# Fitting a nanobody to a MORN repeat protein

A tryptophan, with its broad double ring, stands out among the strands of our target, a MORN repeat protein from a Bacteroidota bacterium. Tyrosines, aliphatic side chains and glutamates share the site with it.

Target sequence: MKKISIFIFFFAFNISVNAQTSSTSTSKTGCVVGDCIGMTGKYLFENGDKYNGEWVNGLRNGYGRYDYHTGEWYLGDFKNDTIAGQGNYRLLDGSWISGKWSNYILVAPGKETDPKYLNYKIPVMAKKSEVK

Starting nanobody: QVKLQESGGGLVQPGGSLRLSCASSVPLRRFITMGWYRQAPGKQRELVAGIKISGRTKYADSVKGRFTISRDDAKNTVFLQMNSLTTEDTAVYYCNALQVTSLGLLSYWGQGTQVTVSS

A model of the two together, with the target as the first chain:
Amino acid sequence: MKKISIFIFFFAFNISVNAQTSSTSTSKTGCVVGDCIGMTGKYLFENGDKYNGEWVNGLRNGYGRYDYHTGEWYLGDFKNDTIAGQGNYRLLDGSWISGKWSNYILVAPGKETDPKYLNYKIPVMAKKSEVK
Amino acid sequence: QVKLQESGGGLVQPGGSLRLSCASSVPLRRFITMGWYRQAPGKQRELVAGIKISGRTKYADSVKGRFTISRDDAKNTVFLQMNSLTTEDTAVYYCNALQVTSLGLLSYWGQGTQVTVSS
Repeated sequence: MKKISIFIFFFAFNISVNAQTSSTSTSKTGCVVGDCIGMTGKYLFENGDKYNGEWVNGLRNGYGRYDYHTGEWYLGDFKNDTIAGQGNYRLLDGSWISGKWSNYILVAPGKETDPKYLNYKIPVMAKKSEVK
Repeated sequence: QVKLQESGGGLVQPGGSLRLSCASSVPLRRFITMGWYRQAPGKQRELVAGIKISGRTKYADSVKGRFTISRDDAKNTVFLQMNSLTTEDTAVYYCNALQVTSLGLLSYWGQGTQVTVSS
């Protein structure tokens, strides 16, 4: 069963479908900063999602941040394009779900982190246009 | 296929109690949060109580101190104990669960159970 998430106003228990988008496709997708094969790079997906972080063999792998176009985001470890390892998932109500993940499943809950104190520093390579 | 099935609704007098159950077809650890929402006639659906996978709970101000959410992972069931009911608690109560996927958060809803508080 596939229902679309929209806006969560409280504790992330509320999701409603909102076909808010006119389908405005971006003219710029793909690897837009750095190297999205085996180093650090920023990738813009056609659906508006974004990834900024480490890559191995063209897959998200290592430390990174994934931004869903719906507004939630994850900061932490990835393994072969999946949420896996230690990480923090930010809900639309501003709260966090943190701990150890395996293939998108939280397998060991950790301390929930206040978004104000979440300090993420991903070493982002220079934009391609800045590399000469 | 994830399914959520509510039970335990019914008719009760003011001051009475009910216990709602939400049975999940999959282990509860699949979900980062579960909760109860309600919708009274002519009103928007509102959060009543929530419980995160960590065990942390949250309640609407209107039910705090009267309602208790709990989970039993062995039974794949989330409960809502409702005490000191008033006519303002009359609504359809829905179970909700939230799962992280590669496409973002996926929300599952039960079909709802009617709670009617009247003398």

The structures and binding outcomes here are all predictions, with no measured affinities behind them. Each candidate makes substitutions in the binding loops (CDRs) of the template, the best design so far, and is compared with it. Numbering is sequential along each chain, not by an antibody scheme.

## The loops and their flanks

What does R29L/I53S/R56T do to the starting nanobody?

Prediction: computed binding goes down. CDR1 and CDR2 each lose an arginine, but neither the start nor this candidate has a reliable placement on the target, so contacts cannot explain the result.

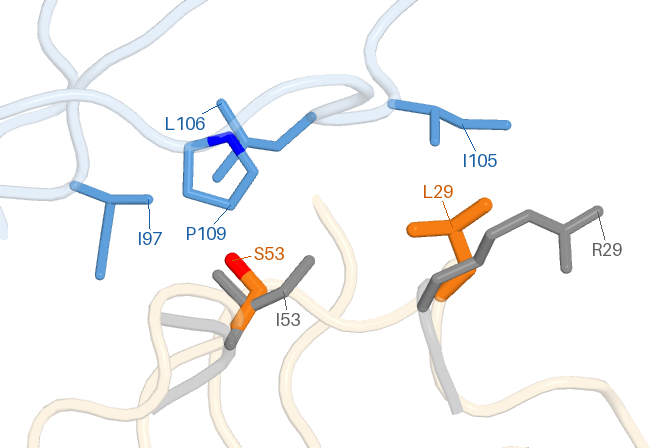
I53S and R29L with target Ile97, Ile105, Leu106 and Pro109; close-ups show old side chains in gray, new ones in orange and target residues in blue. In every panel, a dashed line is a polar contact in that particular model; some don't hold up in repeat predictions, and the text doesn't count them.

What about M34Y/K52R/V100K, one substitution in each loop?

Prediction: the combination is predicted to be damaging. Again there is no dependable complex to interpret, and the start remains the template.

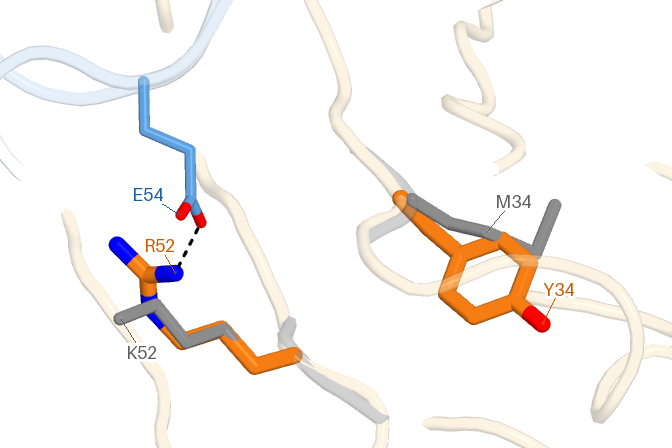
K52R and M34Y with target Glu54, the old binder overlaid on the new pose.

How does K58N/L106K/S107E fare?

Prediction: computed binding goes up, and this becomes the template. The nanobody now has a defined placement, yet its Asn58 in CDR2 and Lys106 and Glu107 in CDR3 make no consistent contact with the target. The benefit may be indirect, and no single substitution can be credited.

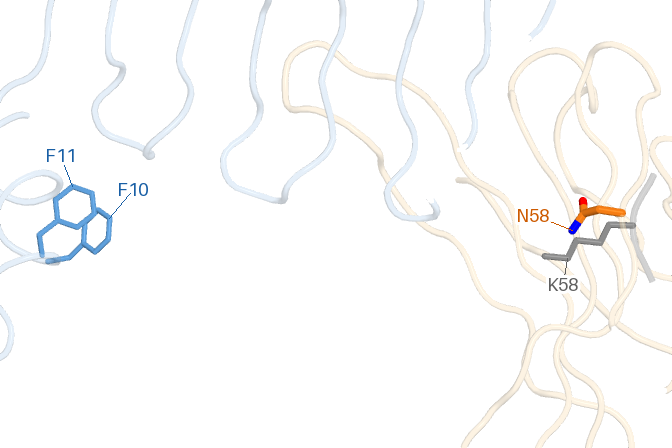
K58N with target Phe10 and Phe11.

## The hydrophobic strands and target Glu112

What happens with I32P/I53S/R56T?

Prediction: computed binding goes down. In the template, CDR1's Ile32 rests against target Ile97 and Trp101, while in CDR2, Ile53 grazes target Leu106 and Arg56 forms a salt bridge with target Glu112. The candidate has no reliable placement, perhaps because it gives up nonpolar bulk and a charge pair together.

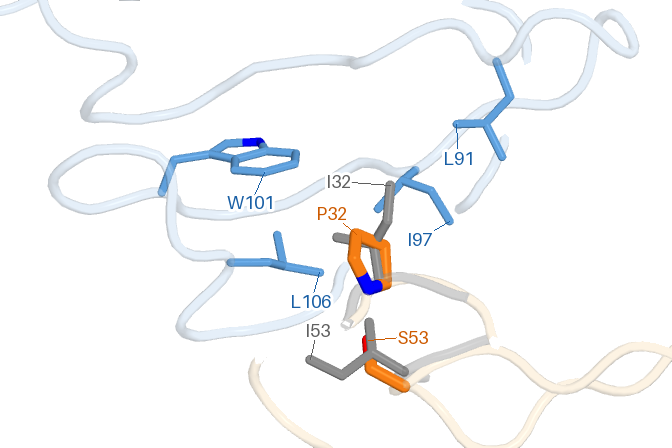
I32P and I53S overlaid on the earlier pose, with target Leu91, Ile97, Trp101 and Leu106.

How does R29L/I53S/R56T behave on this template?

Prediction: it is predicted to be severely damaging, leaving no convincing complex. Binder Arg29 has no regular partner, so the contacts at stake are those of Ile53 and Arg56. Losing the salt bridge may contribute, though the three effects cannot be separated.

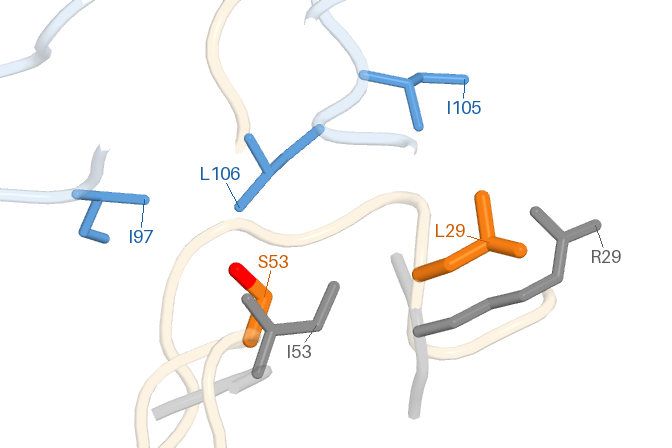
I53S and R29L with target Ile97, Ile105 and Leu106.

What comes of T33I/T101W/G104M?

Prediction: computed binding goes down sharply. All three original residues touch lightly: CDR1's Thr33 meets target Leu91 and Ile97, CDR3's Thr101 meets target Tyr68 and Tyr104, and its Gly104 meets target Tyr68, Glu72 and Tyr89. Every replacement is larger, so crowding could explain why the placement becomes uncertain.

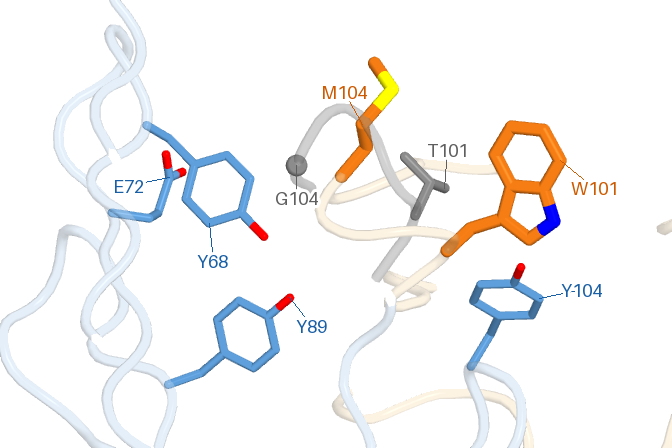
G104M and T101W with target Tyr68, Glu72, Tyr89 and Tyr104.

What is the effect of R56T/L103G?

Prediction: the pair is predicted to be damaging. Neutral threonine cannot keep the salt bridge to target Glu112, and glycine removes the leucine side chain where CDR3 brushes target Tyr68. No trustworthy complex emerges.

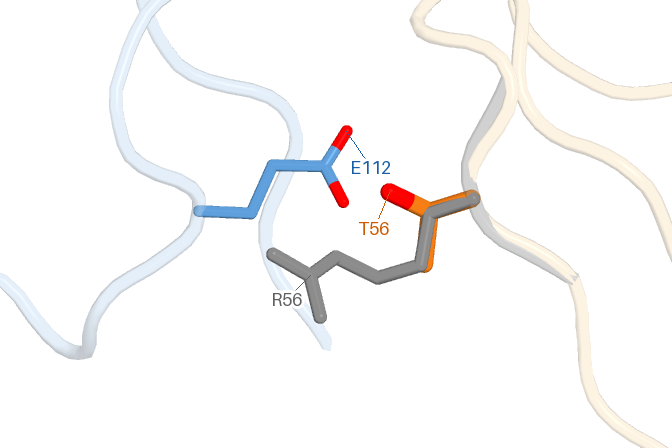
R56T overlaid on the earlier pose, with target Glu112.

And R56T/L98G/L103G?

Prediction: computed binding goes up substantially, and all three substitutions enter the template. Binder Thr56 hydrogen-bonds to target Glu112 in place of the salt bridge, and Gly103 still brushes target Tyr68. Binder Ile32 gains packing against target Tyr89, as do binder Thr33 and Lys52 against target Leu91. Binder Leu105 loses its packing against target Glu72 and Tyr89.

Only L98G separates this candidate from the previous one, so it makes the difference in this setting. Yet neither leucine nor glycine at this CDR3 position keeps contact with the target. Glycine's small size and flexible backbone may let the loops settle differently.

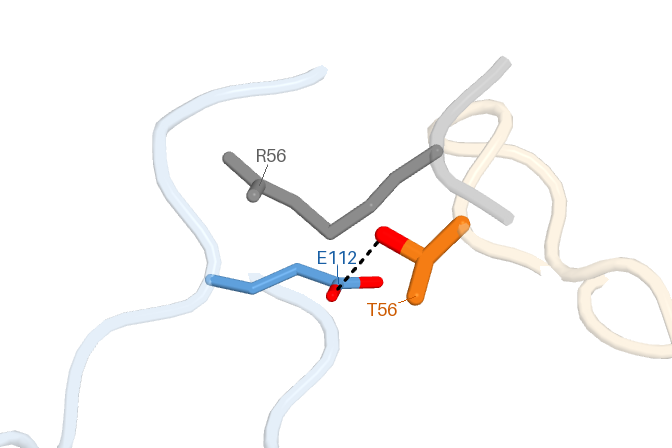
R56T with target Glu112.

## CDR1 and CDR2 around target Ile97

Where does I32P/I53S/E107K lead?

Prediction: the set is predicted to be advantageous and is carried forward. Binder Pro32 keeps isoleucine's contact with target Ile97 but not those with Tyr89 and Trp101. Binder Ile53 had come to lie against target Ile97 and Leu106, whereas Ser53 only skims target Leu106 and Pro109. Binder position 107 still has no regular partner.

Elsewhere, binder Lys52 trades a salt bridge with target Asp93 for a hydrogen bond to Ser95 and packing against Trp96. Target Leu91 now packs with binder Leu105 instead of Thr33 and Lys52. This rearrangement may outweigh the lost contacts. I32P and I53S were earlier part of a damaging set, so context appears to matter.

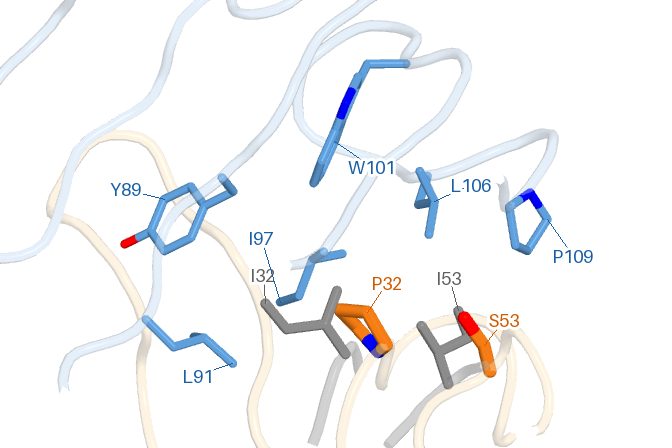
I32P and I53S with target Tyr89, Leu91, Ile97, Trp101, Leu106 and Pro109.

What does S53W/G103D do?

Prediction: computed binding goes down steeply. Binder Trp53 lies against target Leu106, Val107 and Pro109, more contact than serine made, while Asp103 grazes target Tyr68 as glycine did. These contacts do not explain the drop; awkward bulk or a poorly placed charge might.

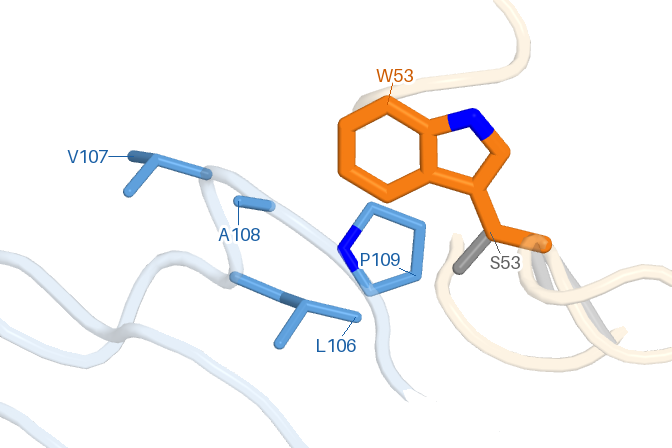
S53W with target Leu106, Val107, Ala108 and Pro109.

How about two valines, P32V/S53V?

Prediction: modelled binding is reduced. Binder Val32 keeps the contact with target Ile97, and Val53 and Lys52 join it there. Binder Ser54 gains packing and a hydrogen bond with target Glu112, while Lys52 leaves target Trp96. The contacts offer no clear cause, though proline and serine may better suit the loop shapes.

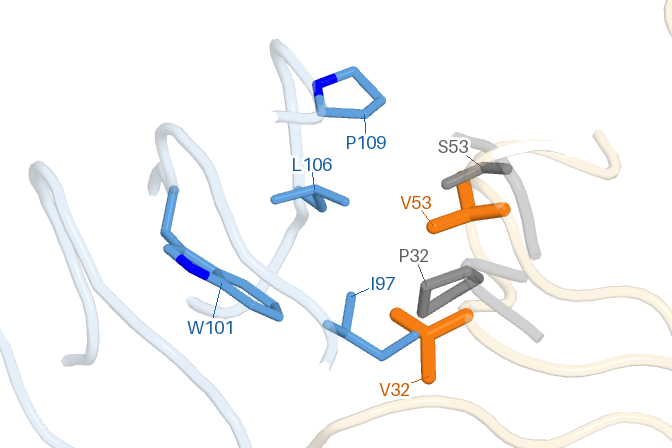
P32V and S53V with target Ile97, Trp101, Leu106 and Pro109.

## CDR3 and the aromatic patch

What follows from S54G/S102N/G104D?

Prediction: this set is predicted to be highly damaging. In the template, CDR2's Ser54 skims target Pro109 and Gly110, and CDR3's Ser102 sits against target Tyr104. The candidate lacks a reliable placement. One possible cause is that binder Asp104 adds bulk and negative charge where glycine lay close to target Glu72.

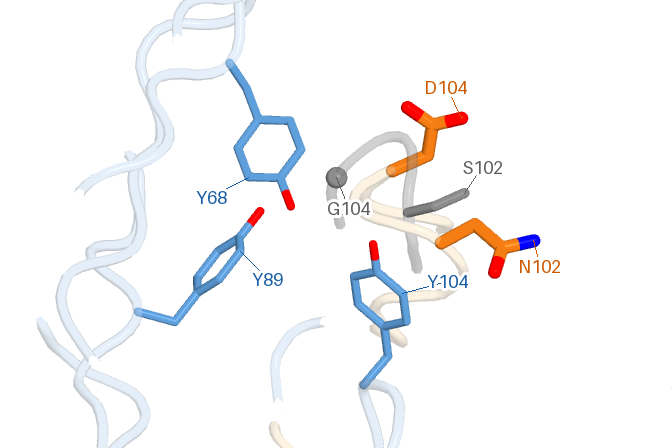
G104D and S102N overlaid on the earlier pose, with target Tyr68, Tyr89 and Tyr104.

How does CDR3 respond to V100F/G103E/L105Y?

Prediction: computed binding goes down markedly. Binder Val100 nestles against target Tyr89 and Trp101. Binder Leu105 packs with target Leu91 and makes backbone hydrogen bonds to target Glu72 and Tyr89. Aromatic replacements may overfill these spaces, and the added charge could also contribute to the uncertain placement.

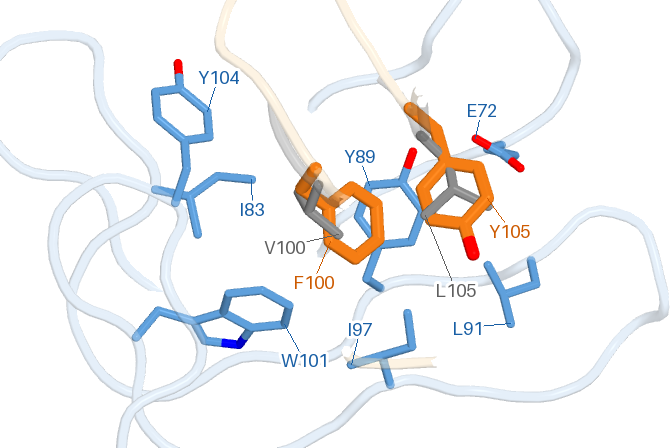
V100F and L105Y overlaid on the earlier pose, with target residues including Glu72, Tyr89, Leu91 and Trp101.

What about V100L/G104L/L105W in the same loop?

Prediction: modelled binding is greatly reduced, with no dependable complex. The new side chains are hydrophobic, like much of the site, but all are larger. They may push CDR3 away from target Trp101 and disturb the backbone hydrogen bonds to target Glu72 and Tyr89.

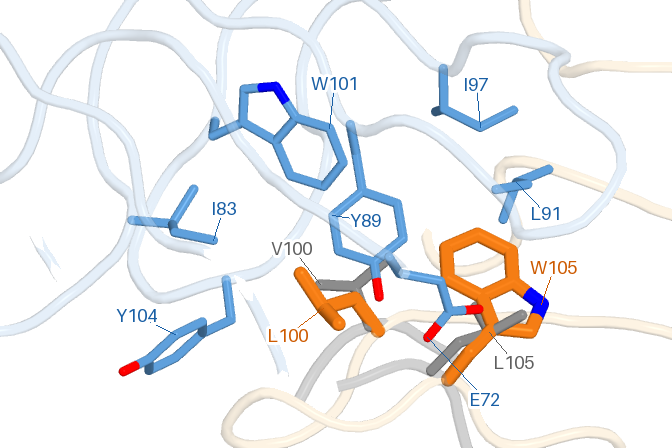
V100L and L105W with target residues including Glu72, Tyr89, Leu91 and Trp101.

What happens with R29L/S102P?

Prediction: modelled binding is improved, and both substitutions join the template. Where binder Arg29 had no regular partner, Leu29 gives CDR1 a nonpolar contact with target Ile105. Binder Pro102 keeps serine's packing against target Tyr104; proline rings often sit well on aromatic faces and can stiffen a loop. Either change could be responsible, and the gain comes despite binder Lys52 leaving target Trp96.

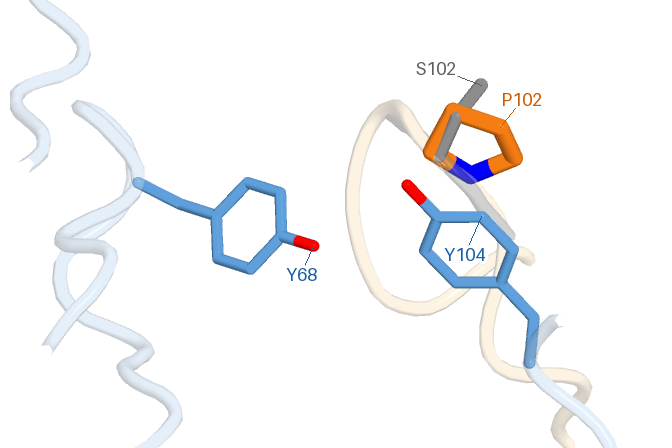
S102P with target Tyr68 and Tyr104.

How does R30L/V100F/P102L fare?

Prediction: it is predicted to be strongly damaging, and the placement becomes unreliable. CDR1's Arg30 only brushes target Ile105, but binder Val100 and Pro102 lie against target Tyr89, Trp101 and Tyr104. Enlarging both may spoil that fit.

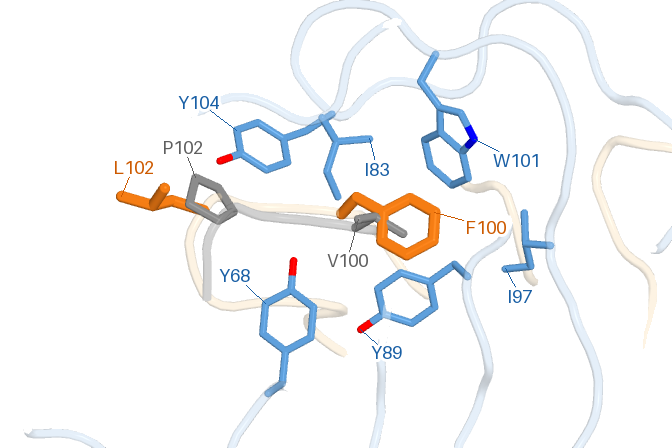
V100F and P102L with target residues including Tyr89, Trp101 and Tyr104.

## The whole interface

The best design overall is the template produced by R29L/S102P, with predicted binding greatly improved over the start and a confidently modelled interface. It carries R29L/I32P/I53S/R56T/K58N/L98G/S102P/L103G/L106K/S107K.

Final sequence: QVKLQESGGGLVQPGGSLRLSCASSVPLLRFPTMGWYRQAPGKQRELVAGIKSSGTTNYADSVKGRFTISRDDAKNTVFLQMNSLTTEDTAVYYCNAGQVTPGGLKKYWGQGTQVTVSS

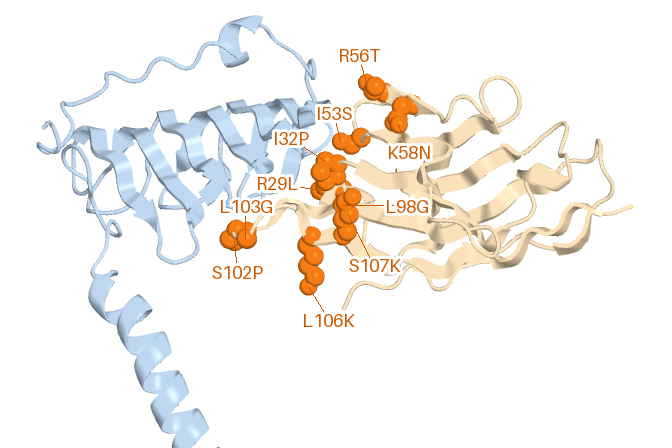
The final complex, with the target in pale blue, the binder in pale orange and side chains that differ from the start as orange spheres.

The predictions favor compact nonpolar side chains against this target's aromatic and aliphatic surface. In CDR1, Leu29 meets target Ile105 and Pro32 meets target Ile97. In CDR3, Val100 meets target Tyr89 and Trp101, Pro102 meets target Tyr104, and Leu105 meets target Leu91 while making backbone hydrogen bonds to target Glu72 and Tyr89.

In CDR2 they favor hydrogen-bond donors: Lys52 for target Ser95, and the small Ser54 and Thr56 for target Glu112, against which Lys52 also packs. They favor glycine at binder position 98 too, at least alongside Thr56 and Gly103, although it makes no lasting contact.

The main thing to avoid appears to be extra bulk in CDR3. Every candidate that enlarges binder position 100, 104 or 105, or puts an acid at 103 or 104, has reduced predicted binding, though always with other substitutions present. The predictions favor a small, close-fitting CDR3 surface that keeps its glycines.